Tuning a minibinder against a nucleotidyltransferase domain protein

The target is a nucleotidyltransferase domain protein from Candidatus Methanofastidiosa: MNSKSIDLIPNKKLTKFCKDNHIKKMSLFGSALTDSFNSESDIDLLVEFEEGQTPGIFKILEMEEEISSLLEGRKVDLRTPKDISRYFRVQVIESSEVLYAQS

The starting design is a 75-residue minibinder: HLRPSEVDGLSDKDFFHYARYLLRDHRRRLNEVLVANGVPPITPANDMSTEAFYALAMEHRDIFAEVLREVLERQ

A model of the two together, with the target as the first chain:
């Protein structure tokens, strides 16, 4: 049918958020992809920014809050690929569920 | 549910999760303790990359841990 991740964030709002913030790709990873995922679980998002557009830590925290408000206050952790251990990075990317990608 | 006694045993991954939590929700107190220990405060005026923030948090893990324990004890 469709991806369960679409029900977490409305598609139009997700697309606007990604375009406004120069995001090339956004994916779900971590507990959101497991059977233990529930309404109290944190939402782990892997984000890749357009070249030269990676923001600093405060903007990342603002983005987490904005996405959290789209998810009725659910806690959100935004990570970049460089924030993931290089030993696990490929596995995390390959097991992630893409929510948004630029064409 | 993290207890104060568990703070020193956090993995690096979980420690960085809580370091972000402190910067997001307890920044004033975090900065007070940083400054008291001779470390510049972390503010939007001196923003940094996520990589630089994690390096700073690791360098001063004892300070971040102290603040985290204090916050957890008040809850």
């Amino acid at each position: 049918m469709n991806s369960k991740s679409i029900d977490l964030i409305p598609n139009k709002k997700l697309t606007k958020f990604c375009k406004d913030n120069h995001i090339k790709k956004m994916s779900l990873f971590g507990s959101a992809l497991t059977d233990s995922f529930n309404s109290e679980s944190d939402i782990d998002l892997l984000v890749e920014f357009e070249e030269g557009q990676t923001p600093g830590i405060f903007k990342i925290l603002e983005m987490e809050e904005e996405i959290s408000s789209l998810l009725e206050g659910r806690k959100v952790d935004l990570r970049t690929p460089k924030d993931i251990s290089r030993y696990f990075r490929v596995q995390v990317i390959e097991s992630s569920e893409v929510l948004y990608a630029q064409s | 549910h993290l207890r104060p006694s568990e703070v020193d045993g956090l993995s690096d991954k979980d420690f960085f999760h809580y370091a972000r939590y402190l910067l997001r929700d307890h920044r004033r107190r975090l900065n007070e303790v940083l400054v008291a220990n001779g470390v510049p405060p972390i503010t939007p005026a001196n923003d940094m990359s996520t990589e630089a923030f994690y390096a700073l948090a690791m360098e001063h893990r004892d300070i971040f841990a102290e603040v985290l324990r204090e916050v957890l004890e008040r809850q």

The site on the target has a hydrophobic patch of Ile57, Phe58 and Leu61. It also offers acidic residues, including Asp42, Asp44, Glu64, Asp77 and Asp83, and the basic Arg79 and Lys82. The binder faces it with helix 2, helix 3 and the loop between them. Every structure and outcome here is computed, with nothing measured in a lab. Each variant edits the running best, initially the starting design, and its edits carry forward only if it ranks higher.

What do Arg20Leu and Glu51Arg do to the binder's affinity for the target? Arg20, in helix 2, forms salt bridges with the target's Glu64 and Asp77, while Glu51, in helix 3, rests against target Lys82. The edits lower predicted affinity. Leu20 touches target Ile57, and Arg51 hydrogen-bonds to the Lys82 backbone but lies near the target's Arg89. Lost salt bridges and new repulsion may both contribute.

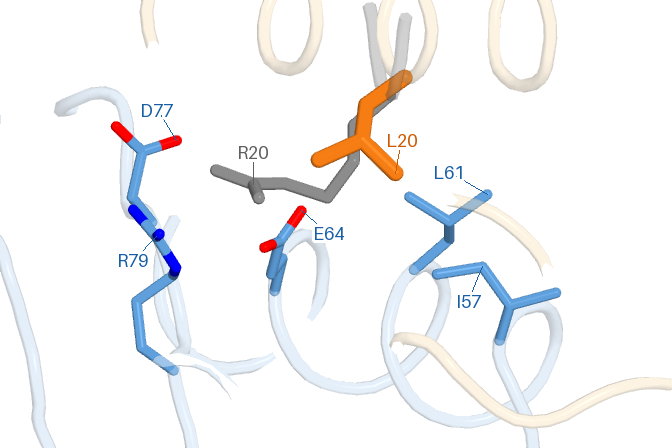
Arg20Leu, with the old side chain gray, the new one orange, and target Ile57, Leu61, Glu64, Asp77 and Arg79 blue. Here and below, any dashes link polar atoms that lie close in one sampled model; the description keeps to bonds found in a majority of the models.

If you try His17Asn and Thr50His, what outcome do you anticipate? His17, in helix 2, hydrogen-bonds to target Asp77; Thr50, in helix 3, bonds to target Asp83 and touches Ile57 and Ile60. The prediction is a decline. Asn17 switches to target Arg79, while His50 keeps threonine's partners. The lost Asp77 bond or the bulkier ring at 50 could be responsible.

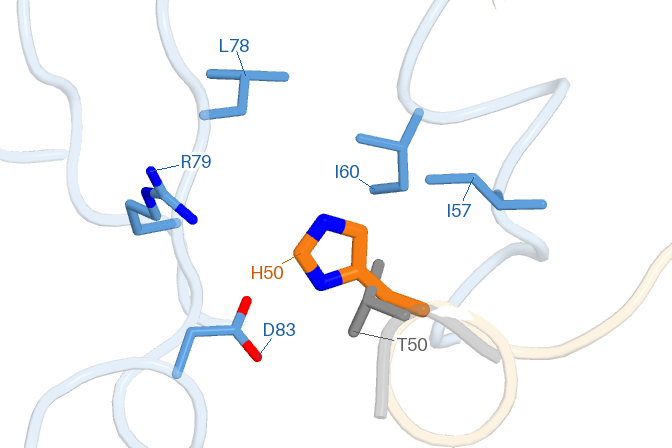
Thr50His beside target Ile57, Ile60 and Asp83.

Can you predict how Asp47Ala and Tyr54Pro affect complex formation? Asp47, in the loop, hydrogen-bonds to the backbone of target Ile57 and Phe58, and Tyr54, in helix 3, leans on target Asp83. Complex formation is predicted to be strongly disfavoured. The binder cannot be placed reliably, so its new contacts are unknown. Alanine's side chain cannot hydrogen-bond and proline tends to break helices, so either edit is a plausible cause.

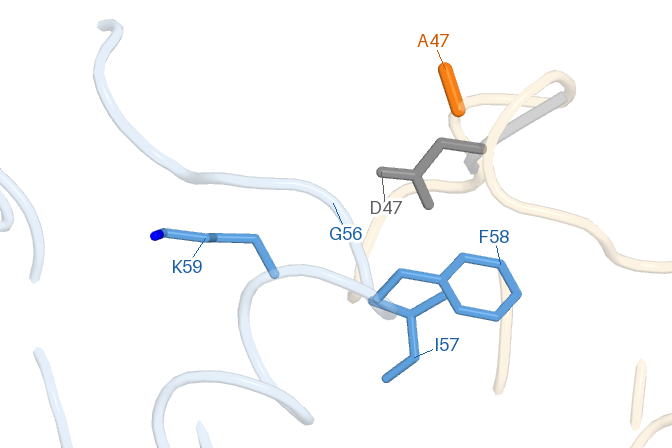
Asp47Ala beside target Gly56, Ile57, Phe58 and Lys59.

Is binding preserved, improved or reduced following His17Trp and Leu23Ile? His17 bonds to target Asp77, and Leu23, also in helix 2, lies across the hydrophobic patch. Predicted binding is reduced. Trp17 only grazes target Arg79, while Ile23 still covers the patch. The missing Asp77 bond is again a suspect, though a beta-branched isoleucine may also suit the helix less well.

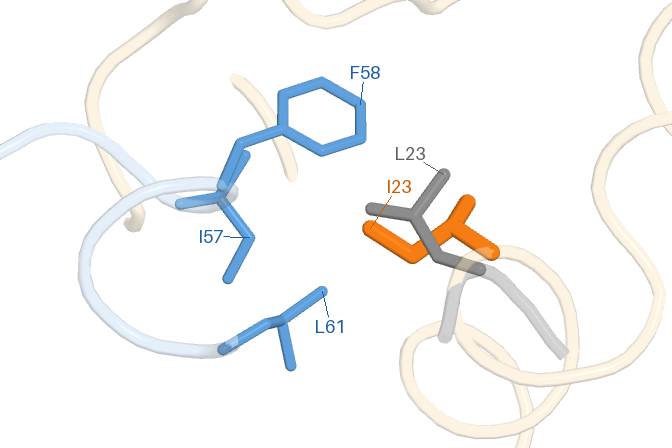
Leu23Ile with target Ile57, Phe58 and Leu61.

If Arg24Tyr and Asp47Gln go in, is the complex more or less stable? Arg24, in helix 2, touches target Leu61 and pairs with Glu64, while Asp47 holds the target backbone. It is modelled as less stable. Tyr24 lies against target Leu61 and Glu65, and Gln47 finds no lasting partner. Each edit gives up polar interactions, which probably explains the decline.

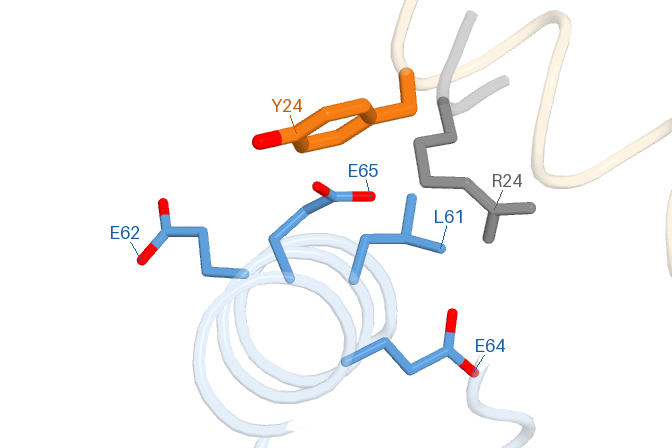
Arg24Tyr with target Leu61, Glu64 and Glu65.

Does Phe53Ile damage binding? Phe53 reaches from helix 3 to the target's Ile57. It does; predicted binding suffers. Ile53 still touches Ile57, but the binder's Leu23 loses its hold on the whole hydrophobic patch. The large ring seems to support the packing around it as well as making its own contact.

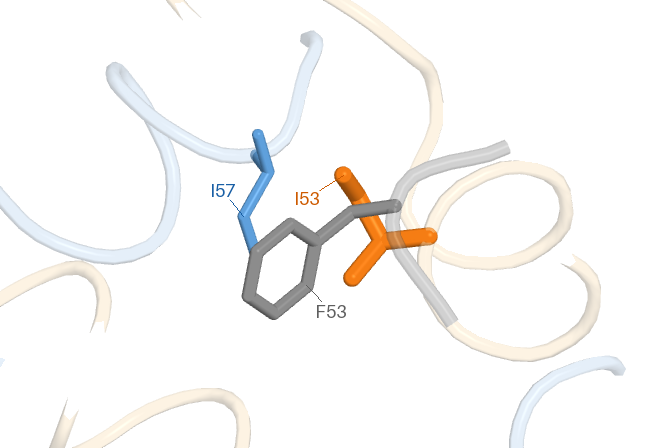
Phe53Ile next to target Ile57.

What do the loop edits Thr43Phe and Pro44Tyr do to affinity? Thr43 only brushes the target's Phe58, whereas Pro44 sits against it. They lower computed affinity. Phe43 remains marginal, and Tyr44 keeps the Phe58 contact while adding a hydrogen bond to target Glu62. The contacts do not explain the decline; perhaps the loop misses proline's rigidity.

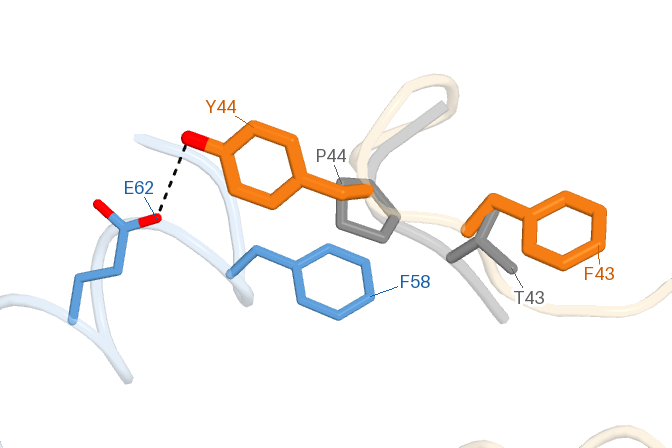
Pro44Tyr and Thr43Phe with target Phe58 and Glu62.

What would you anticipate from Leu23Met with Met48Val? Leu23 spans the hydrophobic patch, and Met48, in the loop, makes a backbone-to-backbone hydrogen bond with target Ile57. A decline is predicted. Val48 keeps that bond, but Met23 reaches only target Phe58, and the binder's Arg24 slips off target Leu61. Thinner coverage of the patch is the likely cost.

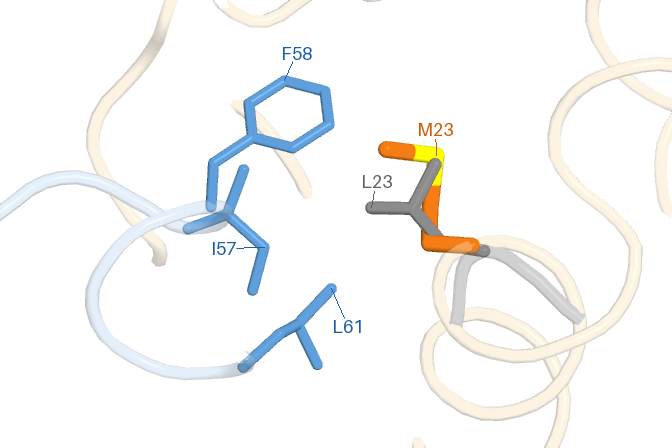
Leu23Met with target Ile57, Phe58 and Leu61.

How does Phe53Tyr, which adds a hydroxyl to the ring touching target Ile57, affect complex formation? It is predicted to leave it essentially unaffected. Tyr53 keeps the Ile57 contact. Set beside the isoleucine variant, this suggests that the position needs the size or shape of an aromatic ring.

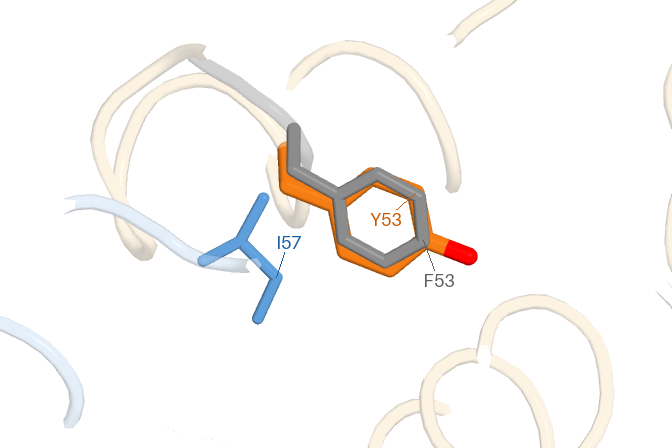
Phe53Tyr next to target Ile57.

Is binding preserved, improved or reduced following Glu51Gln and Phe53Ser? Glu51 touches target Lys82 near the like-charged Asp83, and Phe53 meets target Ile57. Predicted binding is greatly reduced. Gln51 gains hydrogen bonds to target Thr80 and Asp83, and Ser53 still reaches Ile57, but the binder's Leu23 leaves target Ile57 and Leu61. The echo of Phe53Ile suggests that losing the ring matters, though Glu51Gln may contribute.

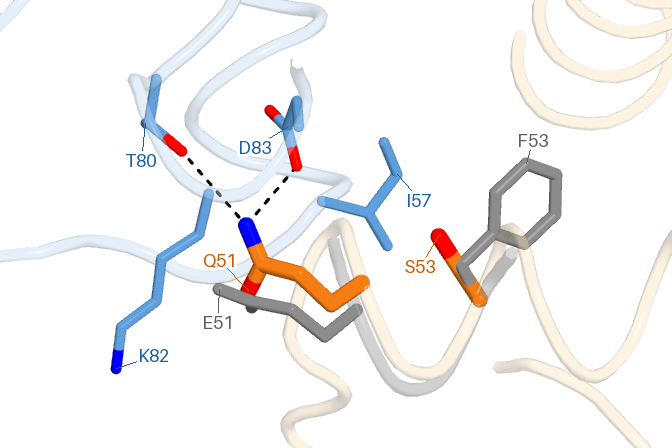
Glu51Gln and Phe53Ser with target Ile57, Thr80, Lys82 and Asp83.

With Met48Val and Tyr54Ile, is the complex more or less stable? Met48 bonds through its backbone to target Ile57, and Tyr54 rests on target Asp83. It is modelled as about equally stable. Both contacts survive, and a backbone bond need not depend on the side chain. This tolerance hints that Leu23Met is the costlier edit in the earlier pairing with Met48Val.

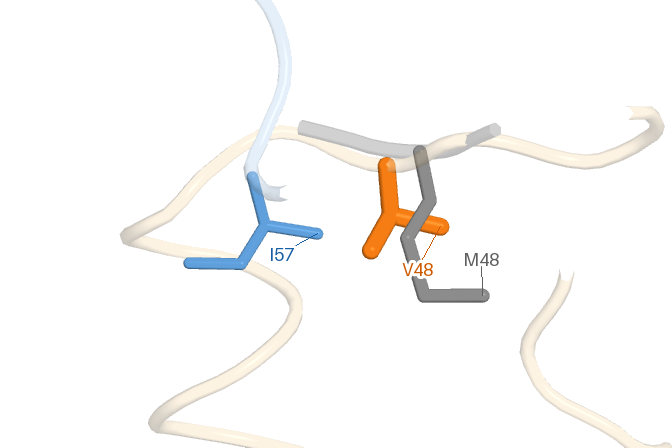
Met48Val next to target Ile57.

Does Lys13Tyr damage binding? Lys13, in helix 2, scarcely reaches the target's Arg79. It doesn't; predicted binding improves, and this variant becomes the running best. Tyr13 lies against target Phe29 and Arg79, hydrogen-bonds to Asp44, and makes a backbone hydrogen bond with Arg79. A ring with a polar tip appears well suited to this mixed aromatic and charged surface.

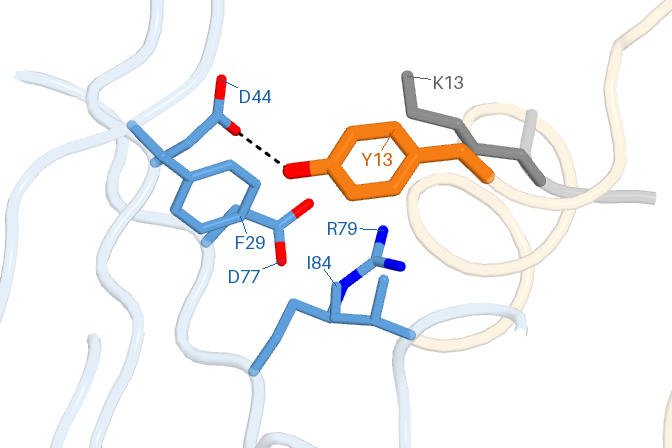
Lys13Tyr among target Phe29, Asp44, Asp77 and Arg79.

What do His17Lys and Arg20Lys do to affinity? His17 bonds to target Asp77, and Arg20 pairs with target Glu64 and Asp77. They raise predicted affinity, and both join Tyr13 in the running best. Lys17 forms salt bridges with target Asp42 and Asp44 while touching Asp77. Lys20 keeps arginine's bridges and adds a hydrogen bond to the backbone of target Leu78, and the binder's Phe16 settles against target Arg79. Fuller pairing with the acidic surface probably helps, though neither edit is tested alone.

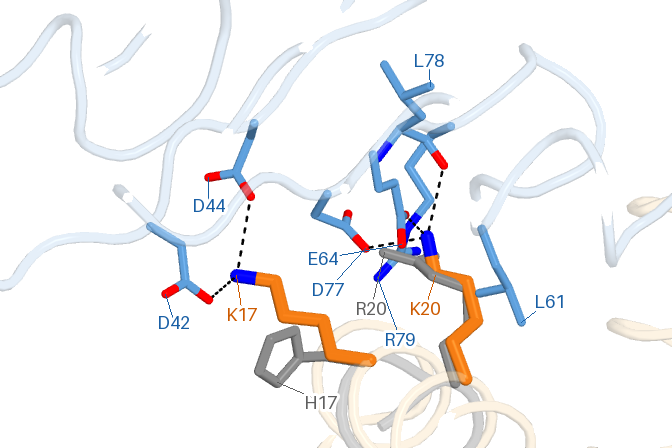
Arg20Lys and His17Lys with target Asp42, Asp44, Glu64, Asp77 and Leu78.

If you now try Tyr13Lys, removing the ring that lies on target Phe29 and Arg79, what do you anticipate? Essentially no change is predicted, so Tyr13 stays. Lys13 now forms a salt bridge with target Asp44 and keeps the backbone bond with Arg79. It makes neither in the starting design, so tyrosine's advantage seems to depend on its neighbours.

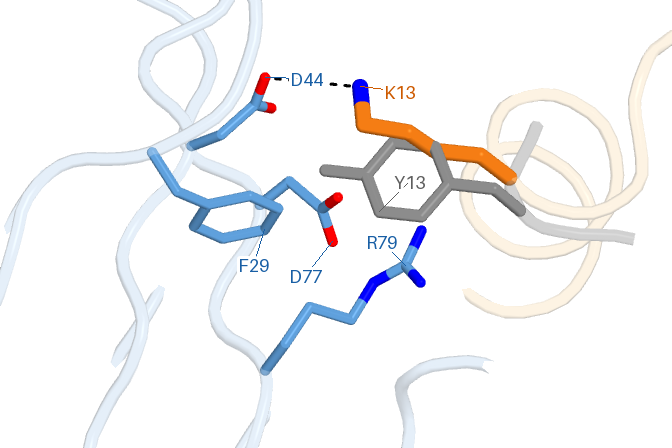
Tyr13Lys among target Phe29, Asp44, Asp77 and Arg79.

Can you predict the effect of Arg24Lys and Tyr54Ala on complex formation? Arg24 touches target Leu61 and pairs with Glu64, and Tyr54 meets target Asp83. Complex formation is predicted to be about the same. Lys24 stays on Leu61 and moves its salt bridge to target Glu65, while Ala54 has no consistent contact. Either glutamate may serve as a partner, and the ring at 54 looks dispensable.

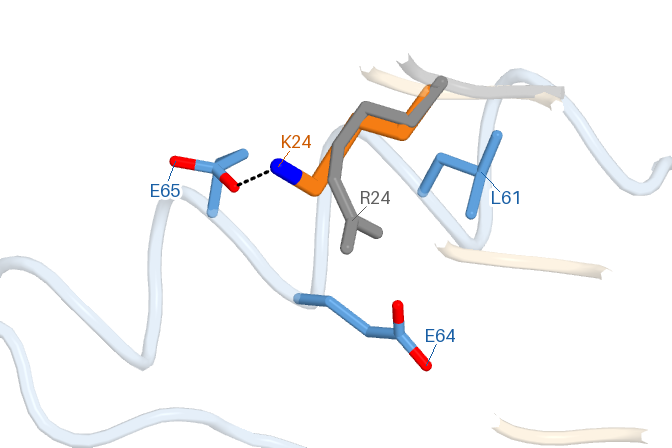
Arg24Lys with target Leu61, Glu64 and Glu65.

Is binding preserved, improved or reduced following Met48Glu and Thr50Ser? Met48 has its backbone bond to target Ile57, and Thr50 hydrogen-bonds to target Asp83. Predicted binding is preserved. Both bonds persist, presumably because the backbone at 48 and the hydroxyl at 50 remain available. The binder's Asp47 loses its Ile57 bond and its packing against target Gly56 and Phe58, with no evident net cost.

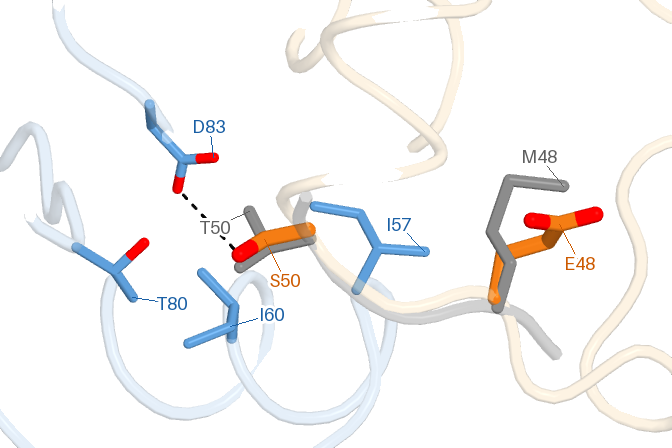
Thr50Ser and Met48Glu with target Ile57, Ile60, Thr80 and Asp83.

If Thr50Ser and Tyr54Leu go in, is the complex more or less stable? Both old residues meet target Asp83, threonine by a hydrogen bond and tyrosine by packing. It is modelled as more stable, and both edits enter the running best. Ser50 and Leu54 make the same contacts, which leaves the gain unexplained. Leucine's preference for helices may help, but no variant isolates it.

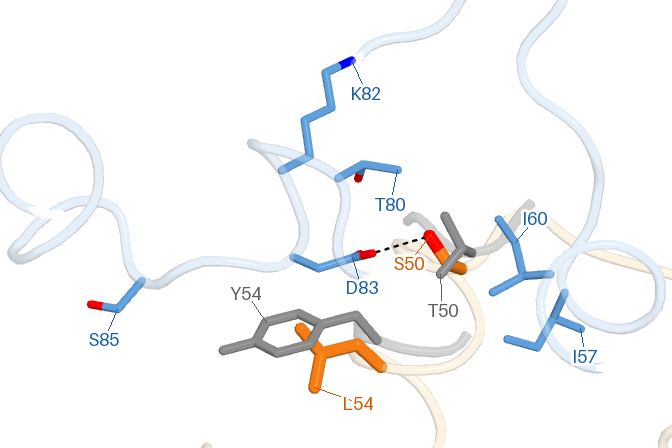
Thr50Ser and Tyr54Leu with target Ile57, Thr80, Lys82 and Asp83.

Does Tyr13Asp damage binding? Tyr13 now lies against target Phe29 and Arg79 and hydrogen-bonds to Asp44 and Asp77. It doesn't; predicted binding holds steady, and the running best keeps tyrosine. Asp13 retains the backbone bond with Arg79 and adds a salt bridge to it, which may offset the lost ring contacts.

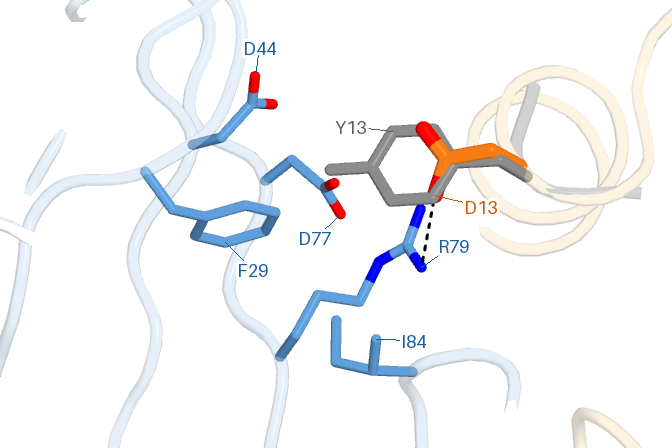
Tyr13Asp among target Phe29, Asp44, Asp77 and Arg79.

What does Thr43Val do to affinity, given that Thr43 only skims the target's Phe58? Nothing meaningful; computed affinity holds steady. Val43 is just as peripheral, so trading a hydroxyl for a methyl group probably changes little that the target encounters.

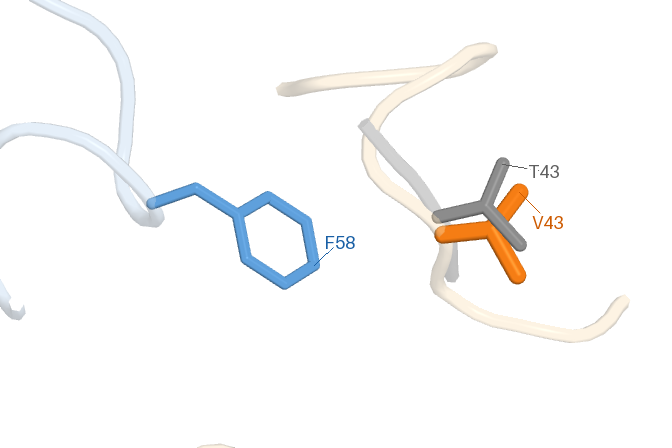
Thr43Val near target Phe58.

The overall best design carries Lys13Tyr, His17Lys, Arg20Lys, Thr50Ser and Tyr54Leu. It ranks far above the start, and its interface is predicted with confidence.

Its sequence is: HLRPSEVDGLSDYDFFKYAKYLLRDHRRRLNEVLVANGVPPITPANDMSSEAFLALAMEHRDIFAEVLREVLERQ

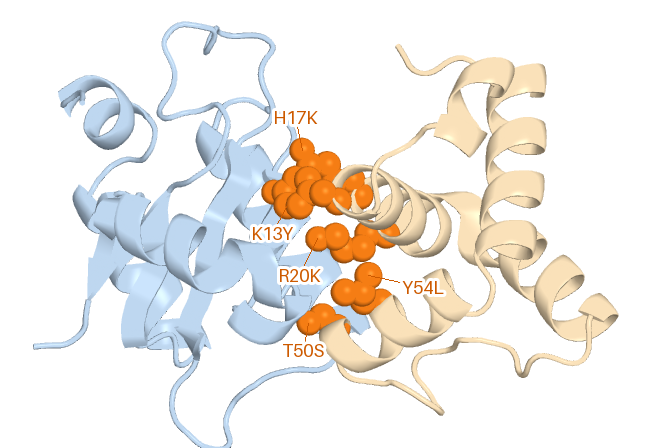
The final complex, with the target pale blue, the binder pale orange, and side chains that differ from the start as orange spheres.

For this target, the predictions favour a well-covered hydrophobic patch with positive charges alongside. On the binder, that means leucine at 23 across target Ile57, Phe58 and Leu61, an aromatic ring at 53, and Arg27, Ile42 and Pro44 around target Phe58. Lysines at 17 and 20 together engage the target's Asp42, Asp44, Glu64 and Asp77, while arginine or lysine at 24 reaches its Glu64 or Glu65.

The favoured designs also keep binder Asp47 and the backbone of residue 48 against the target backbone near Ile57. They meet target Asp83 with a small hydroxyl side chain at 50, best as serine paired with leucine at 54. Tyrosine suits binder position 13, although lysine and aspartate do about as well in designs with Lys17 and Lys20. The side chains at 48 and 54 allow some variety.

The predictions argue against removing the ring at 53. Less certainly, since these edits come in pairs, they also discourage replacing Leu23, Pro44 or Asp47, removing the positive charge at 20 or 24, placing asparagine or tryptophan at 17, and putting proline into helix 3.